Researcher: The target is large ribosomal subunit protein eL31 from Sulfolobaceae.

Target sequence: MKEKDNFEMVINFKRAFMGRRNQRTKRAIKMIRNIVQRHFGAEKVIIDPLLAKSITYNGRDKIVRKVRVAVKKIGEKTYLVRLALKSE

Starting binder: SIEEEILKRYLAKAREYRRKGLPPASLGILQLKAAKEKGLSKKEVRRILRALAKVGEDSEDEAEDFVETMLINFESDDLEKLIKEAENQ

Folding the sequences together gives this model.
Amino acid sequence: MKEKDNFEMVINFKRAFMGRRNQRTKRAIKMIRNIVQRHFGAEKVIIDPLLAKSITYNGRDKIVRKVRVAVKKIGEKTYLVRLALKSE
Amino acid sequence: SIEEEILKRYLAKAREYRRKGLPPASLGILQLKAAKEKGLSKKEVRRILRALAKVGEDSEDEAEDFVETMLINFESDDLEKLIKEAENQ
């Protein structure tokens, strides 16, 4: 039986743009992890590779400004973060 | 008013969660449950969420992100399941 339904949230990467350009993606991934840890009390945060890829714009250190993600509890204090599915 | 009653109850909880470092997502979901049970409009819910987010978040930008996040979940097909999960914590 699956654990939990998806919680959708919006993450604005404004602070990830502050600092060196070549560190933007790394900062954005760290922001996702920190936000999920704070808001859910997570100890382990797993970021879906598709989400990580979708944040990078044009395949370089350009990142999207904002992302909508789905957060799913998959274990005790362990959360999976994926790109949110759009409703049709 | 009903809006004021919900806000007063959850403001005290938001301050406690912030002080203790407790995770605010389930508190937010429980606030949405209260708002839905009392039939509050989206506009009324947004006002409550903004007031709570000012207490619970570190910056104005983060507060607005939290409000947008909670409104998404308020309108979600999964809201009832999210409420049940939050009640079990």
């Amino acid at each position: 039986m699956k654990e939990k339904d998806n919680f959708e949230m919006v993450i604005n990467f404004k602070r990830a743009f502050m600092g060196r350009r070549n560190q933007r993606t790394k900062r954005a991934i760290k922001m996702i992890r920190n936000i999920v840890q704070r808001h859910f009390g997570a100890e382990k945060v797993i970021i879906d590779p598709l989400l990580a890829k979708s944040i990078t714009y044009n395949g370089r250190d350009k990142i999207v400004r904002k992302v909508r993600v789905a957060v799913k509890k998959i274990g005790e204090k362990t959360y999976l973060v994926r790109l949110a599915l759009k409703s049709e | 008013s009903i809006e004021e009653e919900i806000l007063k109850r959850y403001l005290a909880k938001a301050r406690e969660y912030r002080r203790k470092g407790l995770p605010p997502a389930s508190l937010g979901i429980l606030q949405l449950k209260a708002a839905k049970e009392k039939g509050l409009s989206k506009k009324e819910v947004r006002r409550i969420l903004r007031a709570l987010a000012k207490v619970g978040e570190d910056s104005e930008d983060e507060a607005e992100d939290f409000v947008e996040t909670m409104l998404i979940n308020f309108e979600s097909d999964d809201l009832e399941k999210l409420i049940k999960e939050a009640e079990n914590q």

Modeller: All structures and binding outcomes here are computed predictions, not laboratory measurements.

Researcher: What does Glu85Leu do to the binder?

Modeller: Predicted affinity falls, so the starting sequence remains the working design. Glu85, in helix 5, has no stable contact with the target, yet with leucine the binder cannot be placed reliably. The contacts don't explain this.

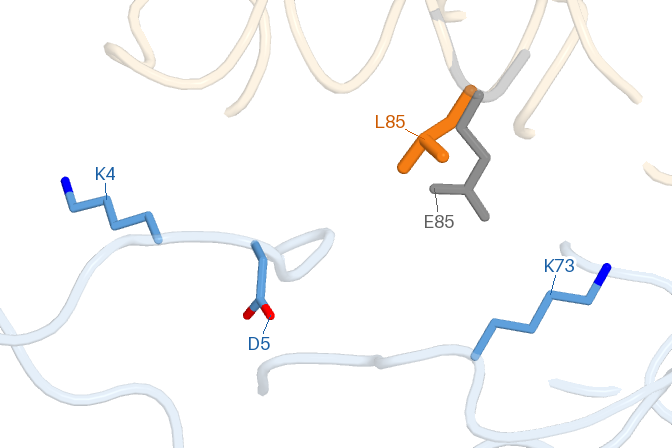
Glu85Leu, with the old side chain gray, the new one orange, and target Lys4, Asp5 and Lys73 blue. Each close-up shows one of several predicted models, with close polar atoms joined by dashes; the text counts only contacts that most of the models share.

Researcher: And Asp78Asn, in the same helix?

Modeller: Predicted binding is essentially unchanged, and the mutation is left out. Aspartate rests against target Asp5, whereas neutral asparagine only grazes target Asp5 and Asn6. Elsewhere, binder Glu62 gains a salt bridge to target Arg15.

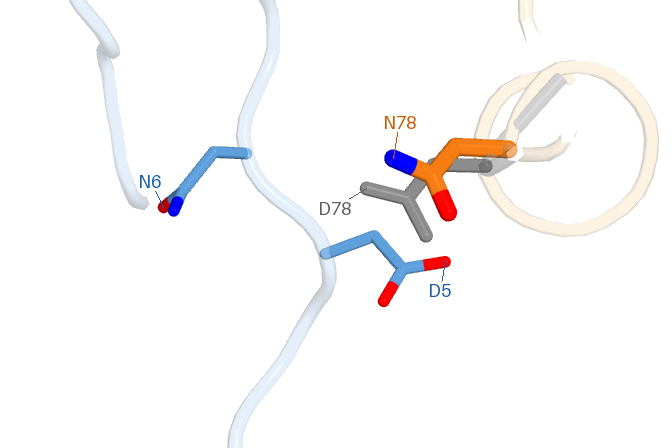
Asp78Asn beside target Asp5 and Asn6.

Researcher: What about Asp65Asn, in helix 4?

Modeller: It is expected to hurt. Asp65 only brushes target Val10 and Asn12, but the binding arrangement becomes uncertain with asparagine. The two are similar in size, so the carboxylate itself may matter.

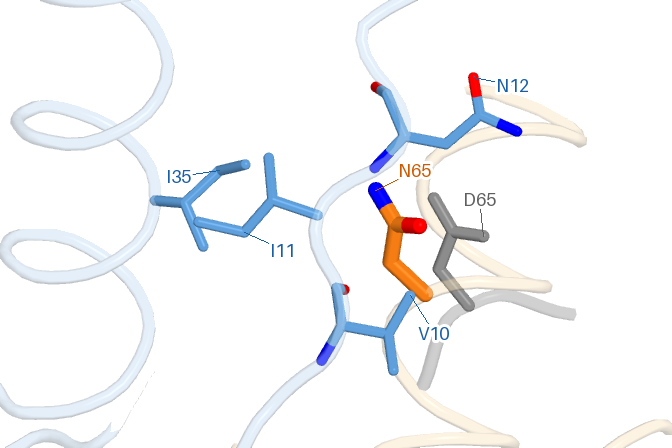
Asp65Asn with target Val10, Ile11, Asn12 and Ile35.

Researcher: How does Asn73Met fare?

Modeller: It comes out behind in the prediction. Asn73, in helix 4, lies against target Phe7 and hydrogen-bonds to the backbone of target Glu8. Methionine lacks the amide for that bond, which may be why this design finds no dependable placement.

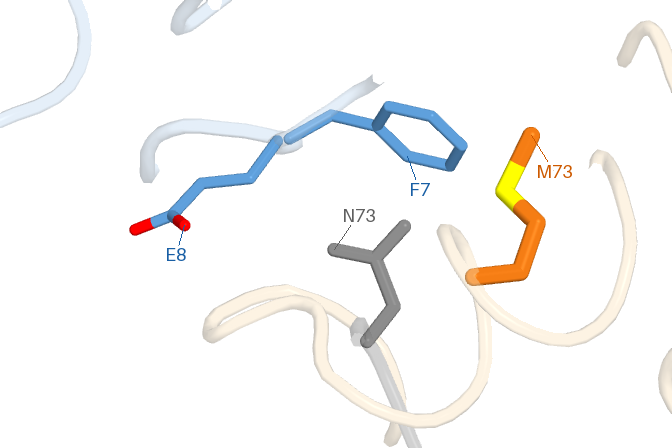
Asn73Met overlaid on the earlier design's pose, with target Phe7 and Glu8.

Researcher: What happens with Glu57Asp/Thr69Ser/Asp78Asn?

Modeller: Predicted affinity rises, and this becomes the working design. Shortening loop residue 57 loses its salt bridge to target Arg38. In helix 4, Ser69 keeps threonine's contact with target Met9 and hydrogen bond to the target's Val10 backbone, but leaves target Phe7. Residue 78 trades packing against target Asp5 for a slight touch on neighbouring Asn6.

Binder Gly56 also loses its backbone bond to target Arg38, binder Glu68 leaves target Val10 and Lys66, and binder Glu85 nears the like-charged target Asp5. These changes don't explain the gain, and no single mutation can take the credit.

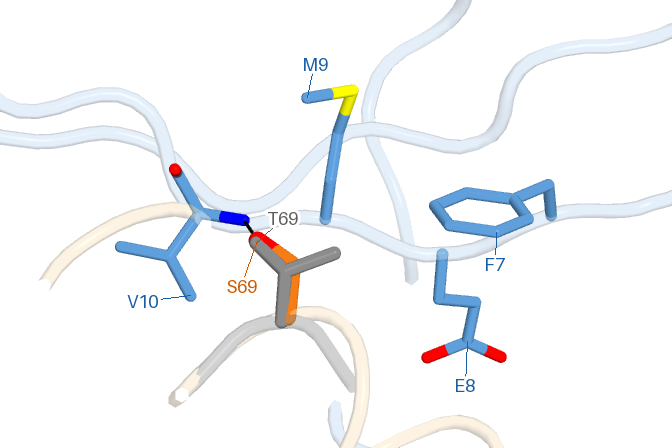
Thr69Ser beside target Phe7, Glu8, Met9 and Val10.

Researcher: From there, what does Asp65Tyr do?

Modeller: The predicted effect is negative. Aspartate's light touch on target Val10 and Asn12 gives way to an ill-defined complex. Both asparagine and tyrosine remove the charge, which suggests this position prefers an acid.

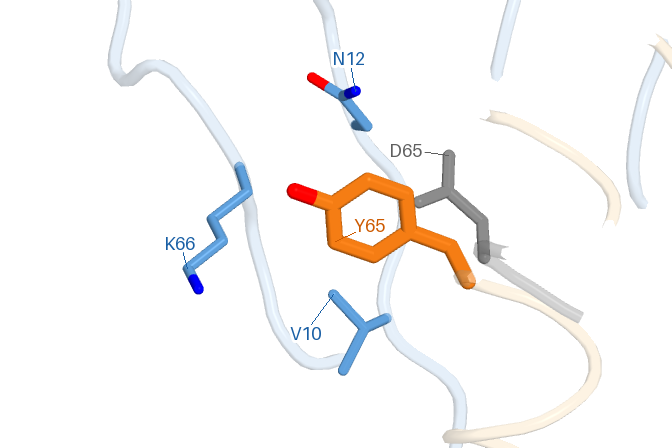
Asp65Tyr with target Val10, Asn12 and Lys66.

Researcher: And Pro24Phe/Ser59Asp/Phe66Ile?

Modeller: Predicted binding is reduced. Pro24, in helix 2, sits against target His39, whereas phenylalanine bonds to it backbone to backbone. Residue 66, in helix 4, still touches that histidine, and loop residue 59 goes from grazing target Arg15 to forming a salt bridge with it. Binder Asp57 gains bonds to target Arg38 and His39, while binder Ala25 leaves target Phe7. The new polar contacts may not make up for losing proline's rigidity or the ring at 66, but the effects cannot be separated.

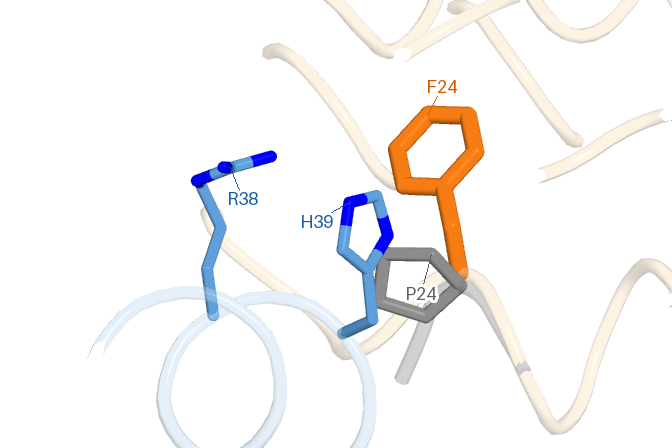
Pro24Phe beside target Arg38 and His39.

Researcher: What about Lys43Arg, in helix 3?

Modeller: It comes out about level in the prediction and is not kept. Both side chains are positive, and neither steadily engages the target. Binder Glu68 and Asn78 pick up contacts with target Val10 and Lys4, respectively, without evident benefit.

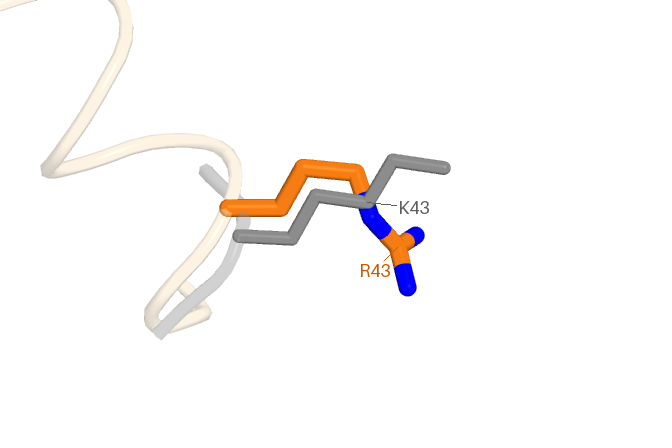
Lys43Arg, with no target residue near enough to draw.

Researcher: How does Ile29Thr/Glu62Arg/Leu82Gly compare?

Modeller: Predicted affinity falls sharply, and no trustworthy complex emerges. Ile29 in helix 2 and Leu82 in helix 5 both contact target Phe7, and threonine and glycine offer that ring less hydrophobic surface. Glu62, in helix 4, skims target Arg15 and Arg38, which could repel an arginine. Any of these could contribute.

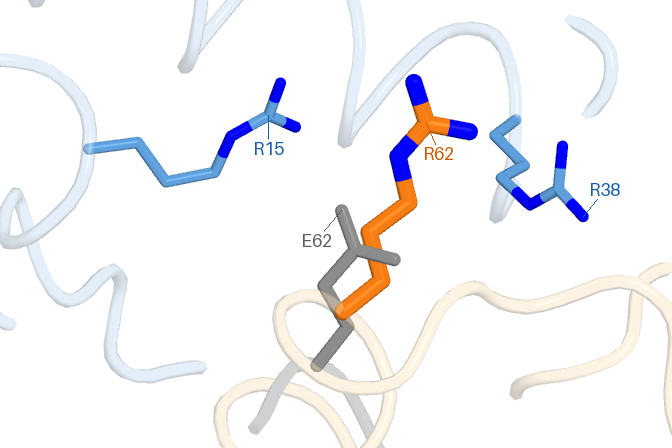
Glu62Arg with target Arg15 and Arg38.

Researcher: What does Gly56Leu do, in helix 3?

Modeller: Predicted binding is greatly improved, making this the working design. Glycine has no lasting target contact in the preceding working design, whereas Leu56 hydrogen-bonds through its backbone to target Arg38. Binder Asp57 gains a salt bridge to that arginine and a hydrogen bond to target His39, and binder Asp65 bonds to the backbone of target Asn12, although binder Ala25 leaves target Phe7. Leucine's side chain may act indirectly, by settling the helix and adjoining loop.

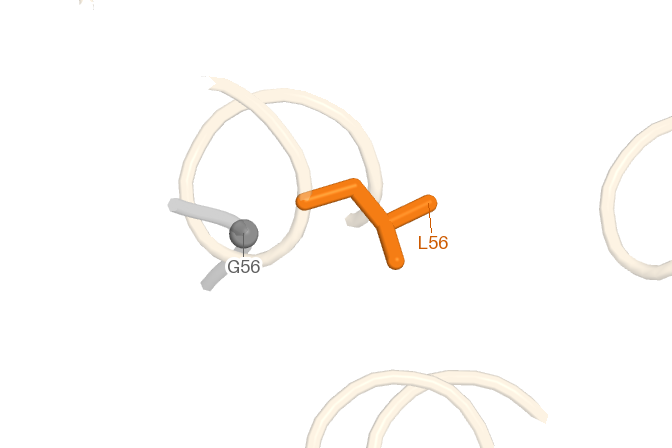
Gly56Leu, with no target residue within drawing range.

Researcher: And Ile29Leu?

Modeller: The predicted effect is roughly neutral, so isoleucine stays. Both isomers rest against target Phe7, suggesting that this hydrophobic contact tolerates a change in branching.

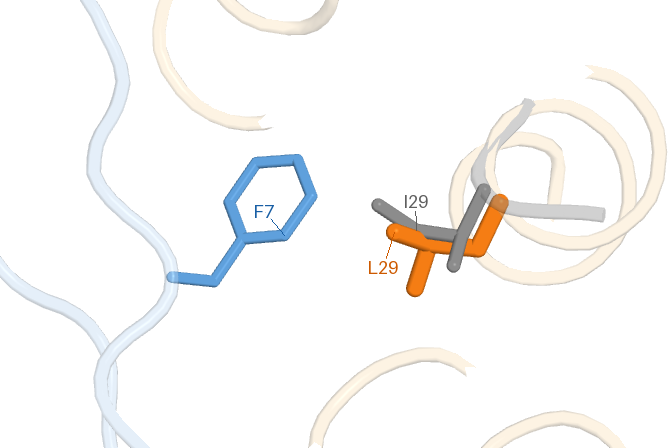
Ile29Leu beside target Phe7.

Researcher: What about Leu56Ile?

Modeller: This design comes out behind in the prediction. The backbone bond to target Arg38 disappears, and isoleucine merely brushes target His39, to which binder Asp57 loses its hydrogen bond. Binder Ala25 regains target Phe7 and binder Asn78 bonds to the target's Asn6 backbone, without compensating. Branching next to the backbone may suit this helix less well.

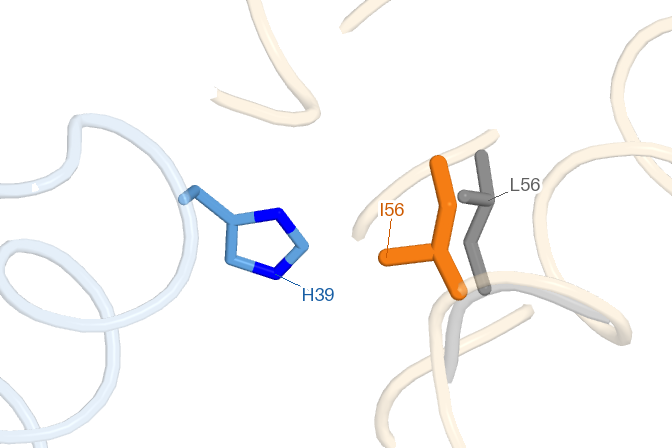
Leu56Ile near target His39.

Researcher: What happens with Pro24Asn/Asn73Leu/Lys81Trp?

Modeller: It is expected to hurt badly, and the binder's position becomes unresolved. The mutations remove the proline lying against target His39 and the amide that bonds to the target's Glu8 backbone. In helix 5, Lys81 sits against the like-charged target Lys4, so tryptophan removes a possible repulsion but adds bulk. The result fits with Asn73Met, though it isolates no cause.

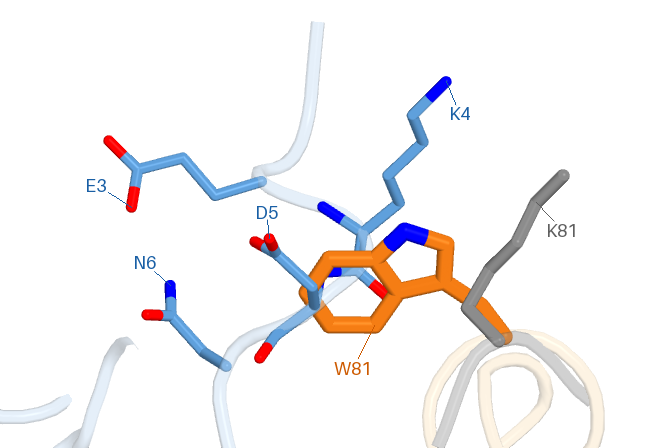
Lys81Trp overlaid on the earlier design's pose, with target Glu3, Lys4, Asp5 and Asn6.

Researcher: How does Ser26Lys fare, in helix 2?

Modeller: The predicted effect is positive, and lysine joins the working design. Neither residue holds a contact with the target. Binder Asn78 gains a hydrogen bond to the backbone of target Asn6, but the contacts don't show how lysine helps.

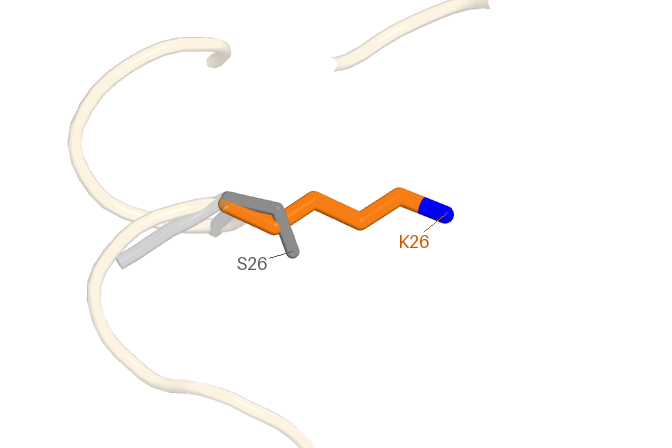
Ser26Lys, with no target residue close enough to show.

Researcher: And Asp57Glu, returning to the starting residue?

Modeller: Predicted affinity rises, so glutamate is carried forward. At this stage aspartate holds just the salt bridge to target Arg38. Glutamate keeps it and hydrogen-bonds to target His39, while binder Glu62 loses its own bridge to that arginine. The extra methylene probably helps the acid reach both partners.

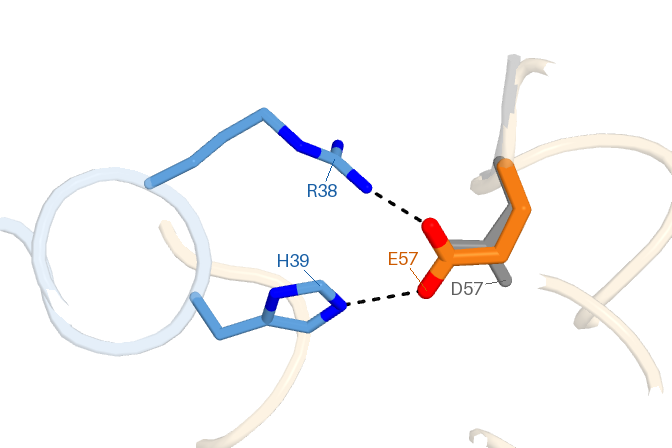
Asp57Glu with target Arg38 and His39.

Researcher: What does Pro23Ile do?

Modeller: Predicted binding is strongly reduced. Either residue at this loop position contacts target Phe40, and the only contact lost is between binder Lys81 and target Asp5. Proline's constrained backbone may shape the entry to helix 2 in a way that hydrophobic bulk cannot.

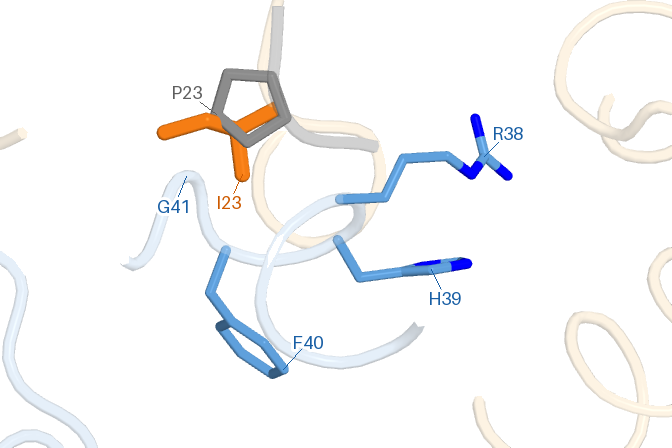
Pro23Ile with target Arg38, His39, Phe40 and Gly41.

Researcher: What about Leu56Ala?

Modeller: It comes out far behind in the prediction. Alanine retains the backbone bond to target Arg38, while binder Asp65 leaves target Val10 and binder Pro23 picks up target Gly41. That bond alone therefore cannot explain leucine's advantage. Taken with glycine and isoleucine, this suggests that both size and shape matter.

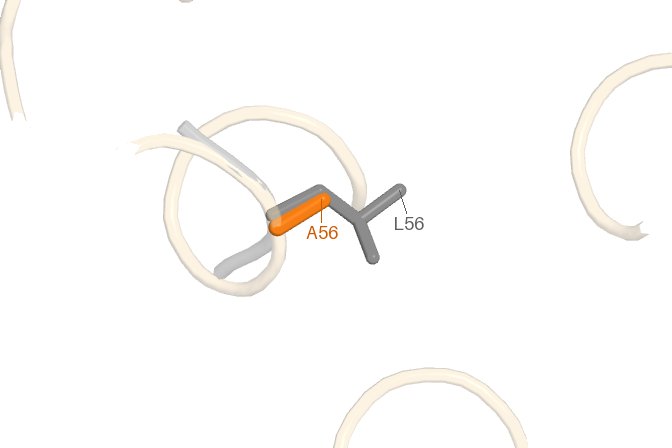
Leu56Ala, with no target residue near enough to appear.

Researcher: And Pro23Met/Pro24Thr/Ser59Asp?

Modeller: The predicted effect is strongly negative. Met23 still touches target Phe40. Thr24 replaces proline's packing against target Arg38 and His39 with hydrogen bonds to the histidine. Asp59 forms a salt bridge with target Arg15 where serine has no stable contact, but binder Leu56 loses its bond to target Arg38. Losing the prolines plausibly outweighs the new polar contacts, though no mutation is isolated.

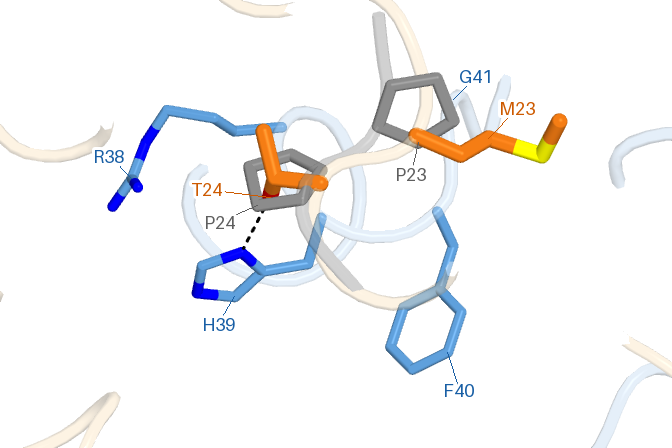
Pro23Met/Pro24Thr with target Arg38, His39, Phe40 and Gly41.

Researcher: Which design ranks highest overall?

Modeller: The one carrying Ser26Lys/Gly56Leu/Thr69Ser/Asp78Asn, with residue 57 back at glutamate. It comes out far ahead of the start in the prediction, with a confidently modelled interface.

Its sequence: SIEEEILKRYLAKAREYRRKGLPPAKLGILQLKAAKEKGLSKKEVRRILRALAKVLEDSEDEAEDFVESMLINFESDNLEKLIKEAENQ

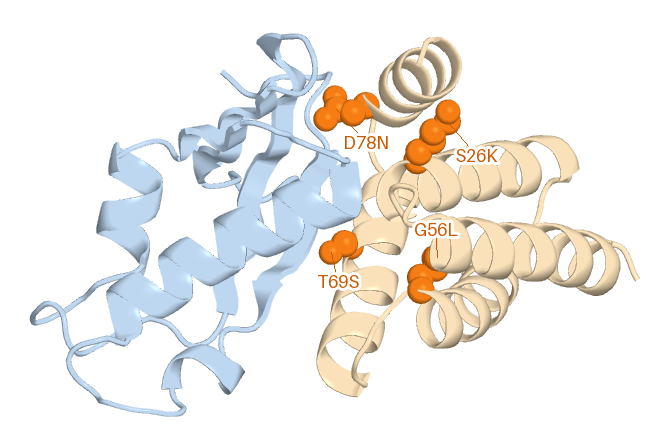
The whole final complex, with the target pale blue, the binder pale orange, and side chains that differ from the start as orange spheres.

Researcher: What does this target want from a binder?

Modeller: Along the target's helical Arg38, His39 and Phe40, the predictions favor binder prolines at 23 and 24, leucine at 56 and the longer acid, glutamate, at 57. Binder Ala25 and Phe66 add packing against the histidine.

Around target Phe7, they favor hydrophobic cover, supplied by binder Met70, Leu82 and either isoleucine or leucine at 29. Small polar side chains suit the backbone of that strand: binder Asp65, Ser69 and Asn73 bond to target Asn12, Val10 and Glu8, respectively, and binder Asn78 bonds to the preceding loop. Binder Asp61 and Glu68 pair with target Lys14 and Lys66. Binder Lys26 and Glu85 are also preferred, for less clear reasons.

The predictions argue against replacing the prolines, removing the acid at 65, making 73 hydrophobic, or putting a small or beta-branched residue at 56. An extra salt bridge or hydrogen bond is not expected to guarantee a gain when it comes with the loss of residues that appear to shape the binder.